# Reshaping a nanobody against a Pasteurella DUF3284 protein

The starting design is a 119-residue nanobody that sits across helices and strands of a DUF3284 domain-containing protein from Pasteurella.

Target: MQADYYLSVSPQQLHHFLIQNFCKEMGVQAVTSGQEFTQKIGKKEQQSYRVIVKNCQQYDRFTLEYHTNLGINIVDYHITPQQNGVNVHYSEEYHTDKFLYKTNYWLVGSLWQWFFLRKKRRLFKQIEQYILQEQK

Starting nanobody: QVQLVESGGGLVQAGGTLKLSCAASGSISDFLGMAWYRQAPGKQRELVASITSAGSTNYADSVKGRFTISKDNAENTLYLRMNSLKPEDTAVYYCKADRFSPLPEREYWGQGTQVTVSS

This is the structural model for those sequences.
Amino acid sequence: MQADYYLSVSPQQLHHFLIQNFCKEMGVQAVTSGQEFTQKIGKKEQQSYRVIVKNCQQYDRFTLEYHTNLGINIVDYHITPQQNGVNVHYSEEYHTDKFLYKTNYWLVGSLWQWFFLRKKRRLFKQIEQYILQEQK
Amino acid sequence: QVQLVESGGGLVQAGGTLKLSCAASGSISDFLGMAWYRQAPGKQRELVASITSAGSTNYADSVKGRFTISKDNAENTLYLRMNSLKPEDTAVYYCKADRFSPLPEREYWGQGTQVTVSS
């Protein structure tokens, strides 16, 4: 599943926002490609996930791979400069052998993809507003 | 992990006023946005009001002019002031907060507070 979103922020601002929020969640100050983390899922009973930073290229890309007992999720943010802003190419892949947990994305009928992508569009608009407000 | 706890619900006569509070266990200045939802018996949960980190507000048409959403970053509390209450406002009211994570989505919900408006 993938889509493109435009934000009226700099590549540096968006990339910093992604990294800062990841670091805050992992409890570290910085991250580089190849680092691995183990965290607990707060919504689920005593379950953990392993996170691998597959790619962390300054102002360009941030790729994460999540391993849970339910499957593997790969999330990619590819940032491309645009006039007066950036384009984010967002992609997400989910792999599981458990049918019940094949993800919200096993419903890859156009209706469920449309809802998910529309929700992601709203999220990126909220991120844009947050970044612009923090500039003050 | 953020916890949200609603309070201020209760029984009130039509035309009355209530003020709902939602206390957060962490700093609400870190959220992208917060909102109030409600769910009446046999109905789907619906958005009542929302507020962004920048303070922009949005309201459902059914509550515009009667309800006011606000937040206090120093007290880490979201508010909903409800005036001119009607029986159709009877519902469980839920507080919601959104924190961004590049990990799987982080949405936080309170347990809800009951509002009952008698005719």
């Amino acid at each position: 599943m993938q889509a493109d979103y435009y934000l009226s922020v700099s590549p540096q601002q968006l990339h910093h926002f992604l990294i800062q929020n990841f670091c805050k969640e992992m409890g570290v100050q910085a991250v580089t490609s190849g680092q691995e983390f183990t965290q607990k899922i707060g919504k689920k009973e005593q379950q953990s996930y392993r996170v691998i930073v597959k790619n962390c290229q300054q102002y360009d890309r941030f790729t994460l791979e999540y391993h849970t007992n339910l499957g593997i999720n790969i999330v990619d943010y590819h940032i491309t400069p645009q006039q007066n802003g950036v384009n984010v190419h967002y992609s997400e892949e989910y792999h599981t052998d458990k049918f019940l947990y094949k993800t919200n994305y096993w419903l890859v009928g156009s209706l469920w993809q449309w809802f998910f992508l529309r929700k992601k569009r709203r999220l990126f608009k909220q991120i844009e507003q947050y970044i612009l407000q923090e500039q003050k | 992990q953020v916890q949200l706890v609603e309070s201020g619900g209760g029984l009130v006569q039509a035309g009355g006023t209530l003020k709902l509070s939602c206390a957060a266990s962490g700093s609400i200045s870190d959220f992208l946005g917060m909102a109030w939802y409600r769910q009446a018996p046999g109905k789907q949960r619906e958005l009542v009001a929302s507020i962004t980190s920048a303070g922009s507000t949005n309201y459902a048409d059914s509550v515009k002019g009667r309800f006011t959403i606000s937040k206090d970053n120093a007290e880490n509390t979201l508010y909903l002031r409800m005036n001119s209450l009607k029986p159709e406002d009877t519902a469980v009211y839920y507080c919601k907060a959104d924190r961004f994570s590049p990990l799987p989505e982080r949405e936080y919900w309170g347990q809800g507070t009951q509002v009952t408006v008698s005719s």

Numbering is sequential along each chain. In CDR3, Phe100 rests against the target's helical Phe17, Leu18, Leu123 and Ile127, while Pro102, Leu103 and Pro104 reach its strands. In CDR1, Leu32 lies against target Tyr130. All structures and outcomes here are computed, not measured. Each mutant is made from, and compared with, the best design so far, the baseline.

## D30L+F31Y

D30L+F31Y is predicted to reduce affinity. Binder Asp30 forms a salt bridge with target Lys24, which leucine cannot, and Phe31 only grazes target Tyr130. The mutant has no reliable placement, so the lost charge is just one possible cause.

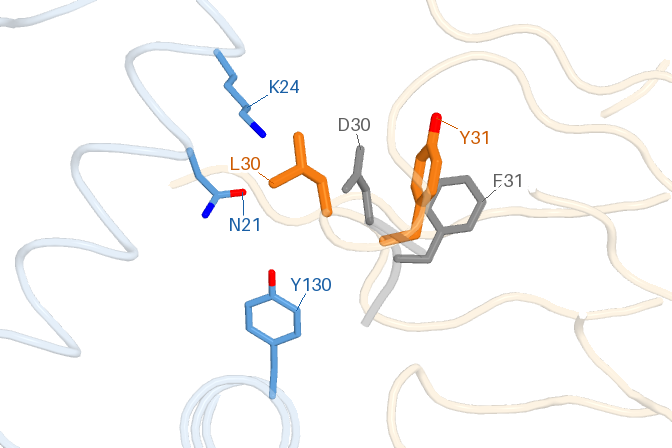
D30L+F31Y near target Asn21, Lys24 and Tyr130, with old side chains gray, new ones orange and target residues blue. Each close-up shows one of several predicted models, with close polar atoms joined by dashes; a bond that most other predictions lack is treated as absent in the text.

## F100Y+R106Y

Predicted binding under F100Y+R106Y is severely impaired. Tyrosine brings a hydroxyl into Phe100's largely hydrophobic site, and replacing Arg106 removes a salt bridge to target Glu25. Either could explain why the model finds no convincing pose.

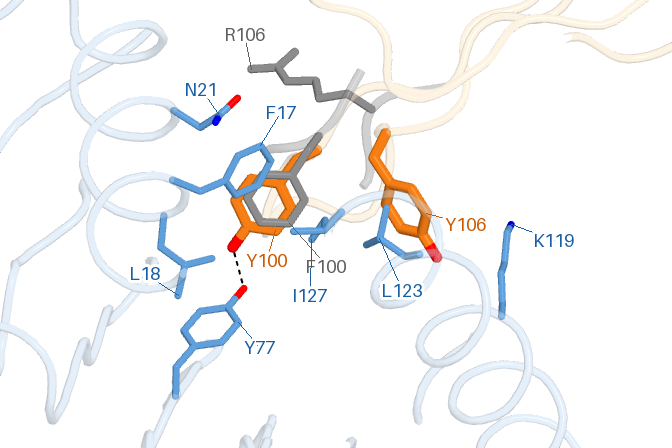
F100Y+R106Y with target Phe17, Leu18, Leu123 and Ile127.

## S29V+L32S+P102A

S29V+L32S+P102A produces much weaker predicted binding, and the pose becomes uncertain. Ser29 is peripheral, but Leu32 covers target Ile127 and Tyr130, and Pro102 nestles among target Phe22, Phe62, Leu64 and Tyr77. Shrinking both plausibly gives up too much packing.

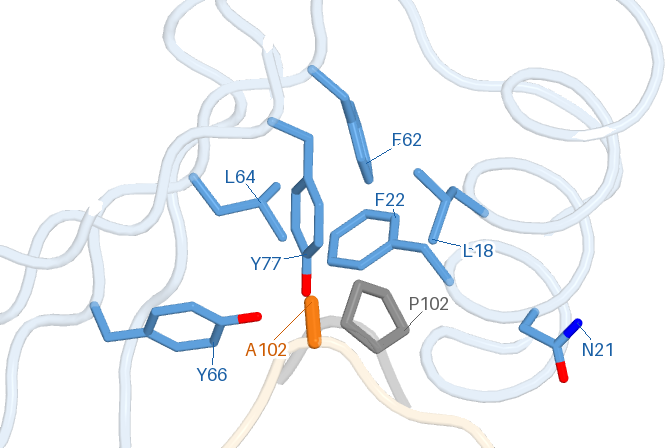
P102A among target Phe22, Phe62, Leu64 and Tyr77.

## P102L+E105Y

After P102L+E105Y, modelled binding is worse than the baseline's. Glu105 only brushes target Lys119, whereas Pro102 is well surrounded and restrains the loop. I suspect the proline's loss, but the substitutions come together and leave no trustworthy pose.

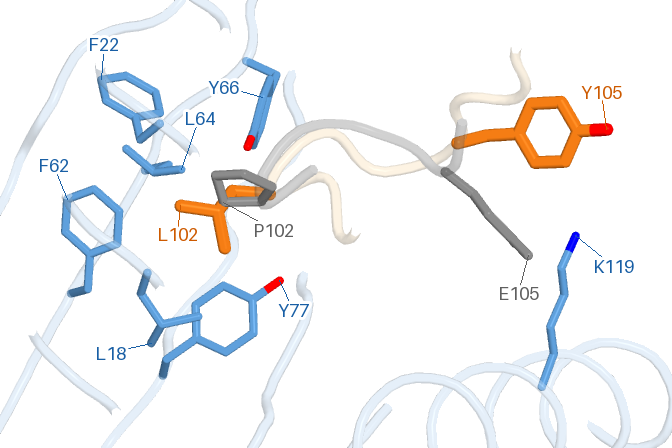
P102L+E105Y with target Phe22, Tyr77 and Lys119.

## S29Y+P104F+E107F

Applied to the baseline, S29Y+P104F+E107F is predicted to favor binding. Pro104 meets only target Tyr66, while Phe104 also reaches Tyr49, suggesting that this aromatic patch suits a larger ring. Neither Tyr29 nor Phe107 holds a steady contact, and Glu107's salt bridge to target Lys119 goes. Binder Asp30 gains a hydrogen bond to target Tyr130. Credit cannot be divided, and all three substitutions carry forward.

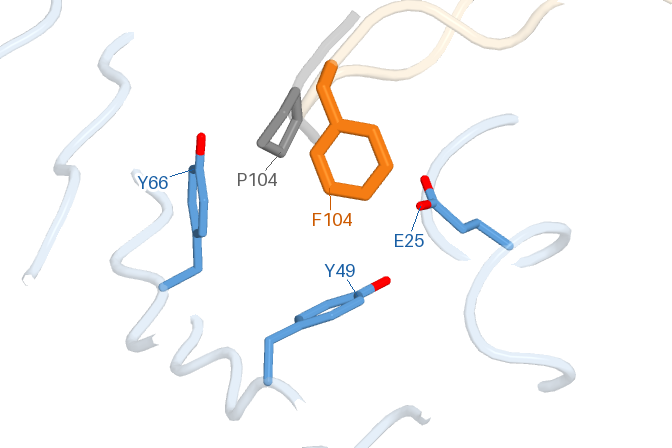
P104F beside target Tyr49 and Tyr66.

## F31Y+S53V+A54D

F31Y+S53V+A54D is predicted to cut affinity sharply. Phe31 and Ser53 adjoin target Tyr130, and Ala54 skims target Gln129 and Gln133. Added bulk or charge may fit this helix poorly, but without a dependable pose the cause stays open.

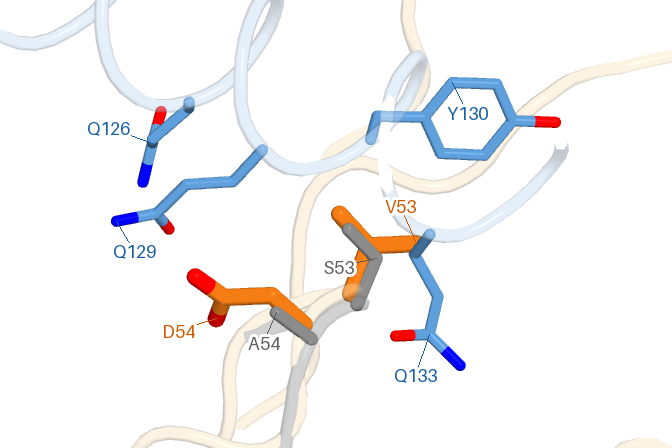
S53V and A54D, laid onto the baseline pose, near target Gln129, Tyr130 and Gln133.

## G33R+S56V

Binding under G33R+S56V is predicted to improve. Neither original residue holds a contact; Arg33 now just reaches target Gln126, and Val56 target Gln129. Binder Thr52 gains a hydrogen bond to Gln129, and binder Glu105 settles against target Leu123, so the benefit may be partly indirect. This mutant becomes the baseline.

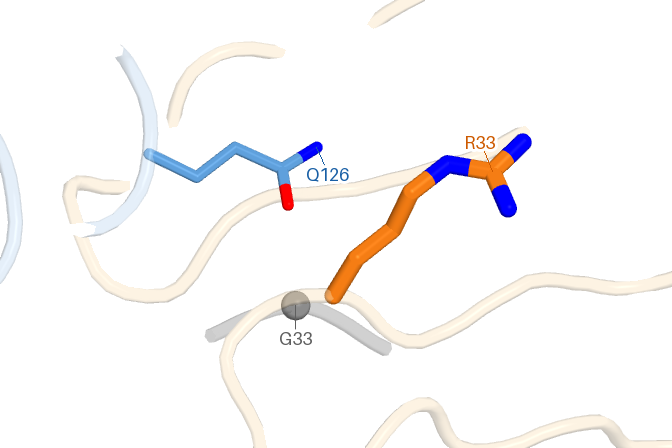
G33R near target Gln126.

## D30R+L32Y

D30R+L32Y leaves predicted binding essentially unaltered, although the pose shifts. Position 30 trades its hydrogen bond with target Tyr130 for one with the backbone of target Lys24. Tyr32 lies against target Phe17 and Tyr130, giving up leucine's contacts with Gln126 and Ile127. Binder Ser50 gains hydrogen bonds to target Gln133, but Thr52 and Ser101 lose theirs. The changes seem to cancel, and the baseline stays.

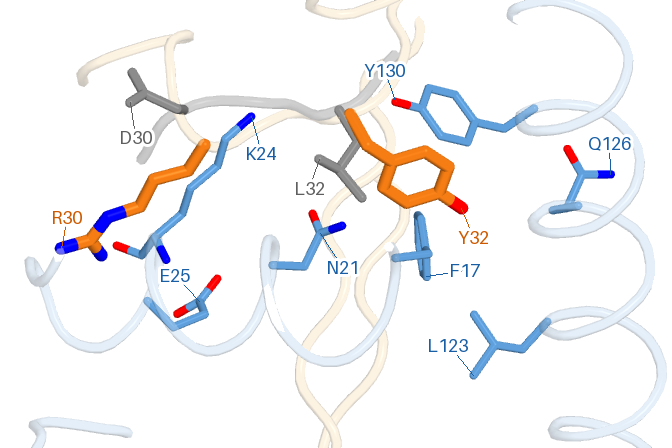
D30R+L32Y with target Phe17, Lys24 and Tyr130, the old binder laid onto the new pose.

## L32Y

With L32Y alone, computed binding falls below the baseline's. The ring keeps target Gln126 and Tyr130 but exchanges Ile127 for Leu123, and binder Thr52 loses its hydrogen bond to target Gln129. Without a shift in pose, tyrosine apparently fits less well than leucine.

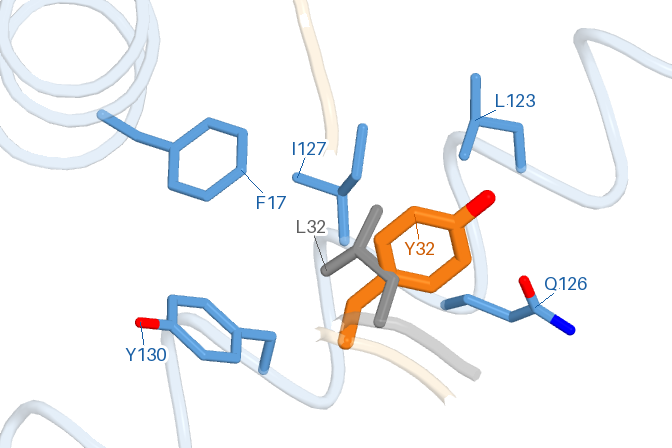
L32Y among target Leu123, Gln126, Ile127 and Tyr130.

## L103F

On the same baseline, L103F is predicted to disfavor binding. Leu103 lies across target Tyr49, Val51, Leu64 and Tyr66. Phenylalanine keeps the last two but leaves the others for Asn73 and Val75, suggesting that a rigid ring sits less comfortably on these strands.

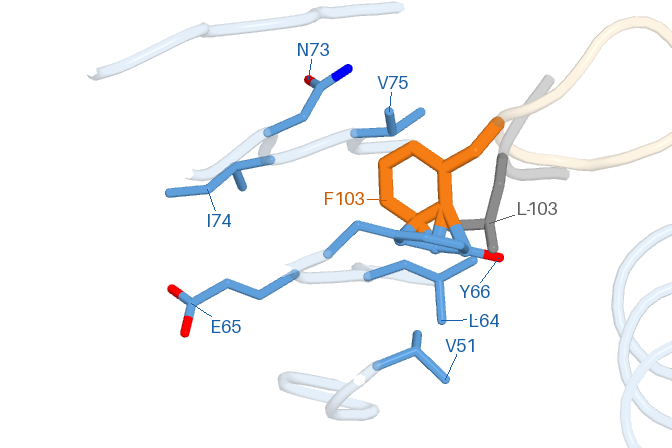
L103F with target Val51, Leu64, Tyr66, Asn73 and Val75.

## L32A+R33I+S53I

The prediction for L32A+R33I+S53I is a large loss of affinity, with no settled pose. Alanine strips away most of the side chain covering target Ile127 and Tyr130, while isoleucines replace polar residues near target Gln126. Any of these could contribute.

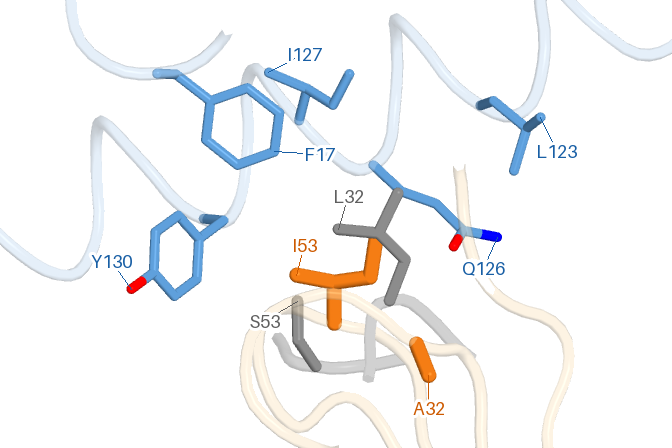
L32A and S53I near target Gln126, Ile127 and Tyr130.

## S53T+F100L+R106F

Modelled binding under S53T+F100L+R106F is badly impaired, and the placement is unreliable. Ser53 makes only glancing contacts, but leucine offers less surface to Phe100's site, and phenylalanine cannot reproduce Arg106's bonds to target Glu25 and Tyr49. Positions 100 and 106 again change together, so their roles remain entangled.

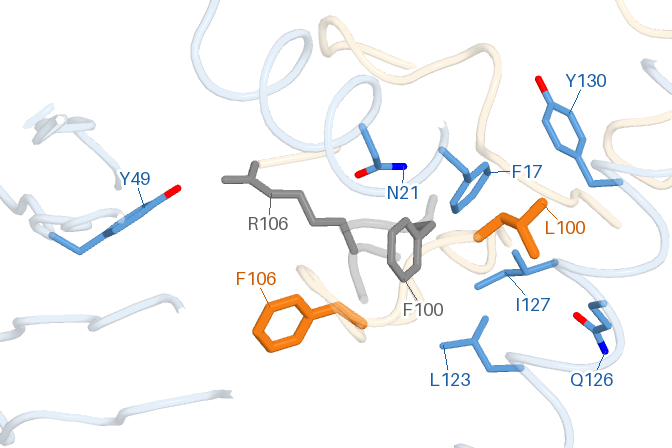
F100L and R106F with target Phe17, Tyr49, Leu123 and Ile127.

## L32Y+A54S

L32Y+A54S produces tighter predicted binding. The pose shifts, and Tyr32 moves against target Phe17 and Tyr130, as it does with D30R. Where Ala54 rested on target Gln129, Ser54 hydrogen-bonds to target Glu134, and binder Ser50 engages target Gln133. Since L32Y alone does worse, A54S makes the difference here, perhaps by securing the pose that accommodates the ring. Both are kept.

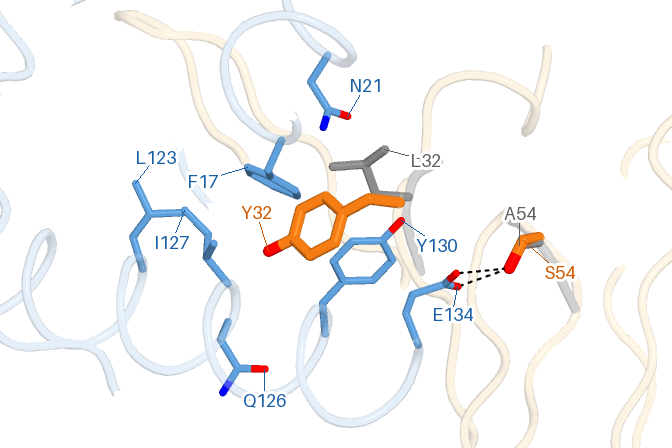
L32Y+A54S with target Phe17, Tyr130 and Glu134, the old binder laid onto the new pose.

## L103W

After L103W, binding is expected to be worse than the baseline's. Tryptophan retains leucine's present contacts with target Tyr66, Asn73 and Val75, adding Thr68 and a hydrogen bond to Glu92. However, binder Phe104 loses Tyr66, so extra bulk may come at its neighbor's expense.

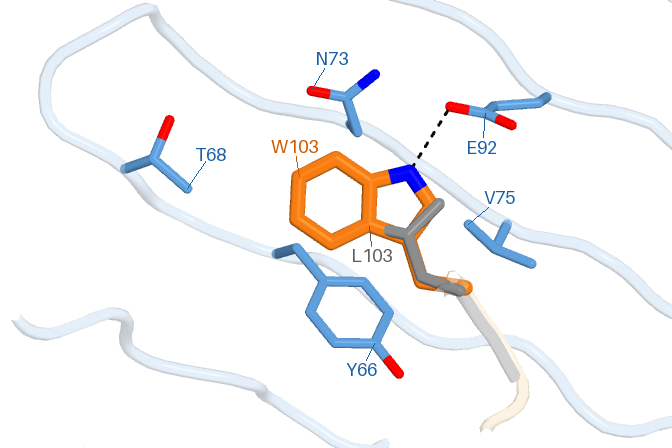
L103W among target Tyr66, Thr68, Asn73, Val75 and Glu92.

## E105P

Applied to the baseline, E105P favors predicted binding. Proline gives up glutamate's salt bridge to target Lys120 but stays against Leu123, and binder Leu103 gains contact with target Glu92. Those contacts hardly explain the gain; proline may stiffen CDR3 in a useful shape. The substitution carries forward.

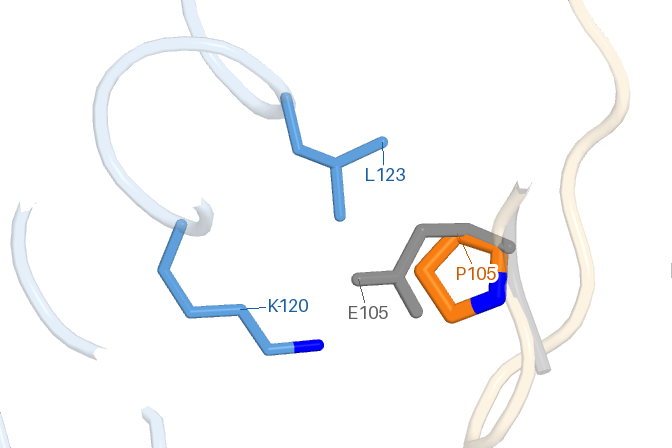
E105P beside target Lys120 and Leu123.

## S53K+S54G+S101T

S53K+S54G+S101T is predicted to reduce affinity greatly, leaving the pose unresolved. Glycine removes the hydroxyl that bonds to target Glu134, Lys53 puts positive charge near target Lys24, and threonine's methyl may disturb Ser101's bond to target Glu25. None is isolated as the cause.

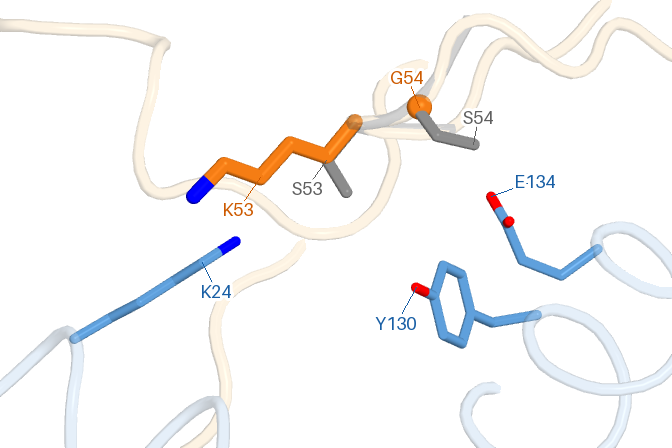
S53K and S54G, laid onto the baseline pose, near target Lys24, Tyr130 and Glu134.

## D30Y+S54N+N58Q

Predicted binding under D30Y+S54N+N58Q is preserved. Asp30 skims target Asn21, whereas Tyr30 leans on target Lys24. Asn54 maintains the bond to target Glu134, while Gln58 keeps target Gln133 but loses the bond to Lys136. At target Glu25, a salt bridge from binder Arg99 replaces Ser101's hydrogen bond. The trades seem even, and the baseline stays.

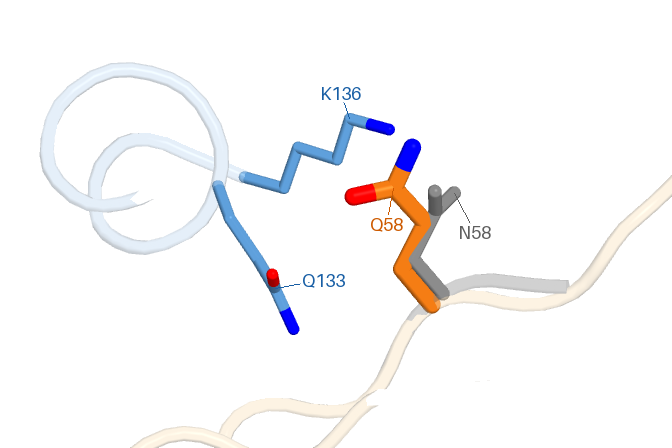
N58Q near target Gln133 and Lys136.

## The final design and what the target wants

The best design is the E105P mutant, carrying S29Y+L32Y+G33R+A54S+S56V+P104F+E105P+E107F. It is predicted to bind far better than the start, with a confidently modelled interface.

Final nanobody: QVQLVESGGGLVQAGGTLKLSCAASGSIYDFYRMAWYRQAPGKQRELVASITSSGVTNYADSVKGRFTISKDNAENTLYLRMNSLKPEDTAVYYCKADRFSPLFPRFYWGQGTQVTVSS

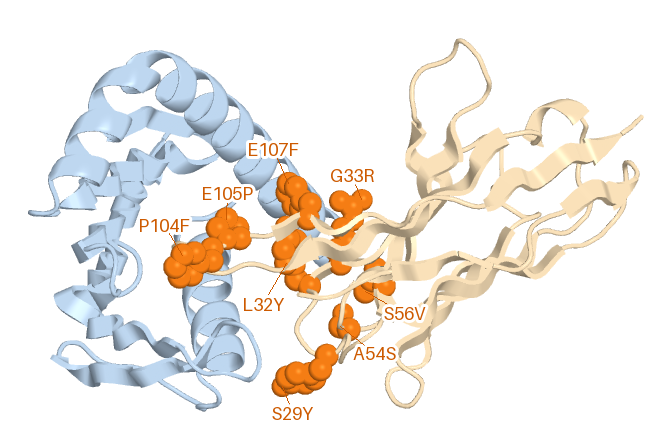
The final complex, target pale blue and binder pale orange, with substituted side chains as orange spheres.

The predictions favor a hydrophobic CDR3 spanning helices and strands. Phe100 occupies the site around target Phe17, Leu18, Leu123 and Ile127, and Pro102 fits against target Phe22, Leu64 and Tyr77. Leucine suits position 103 better than either aromatic tried, while Phe104 meets target Tyr49 and Tyr66. Pro105 and Phe107 lie on target Leu123, and the salt bridges once made from these positions appear dispensable.

Along the helix from target Gln126 to Glu134, the predictions favor hydrogen-bonding partners: Arg33 for the glutamines, Ser50 for Gln133, and Thr52 and a small polar residue at 54 for Glu134. Tyr32, against target Phe17 and Tyr130, is favored in company with Ser54.

They argue against enlarging Leu103 or introducing Tyr32 alone. Shrinking position 32 and replacing Ser53, Phe100, Pro102 or Arg106 also look risky, although those substitutions are only ever tested in combinations.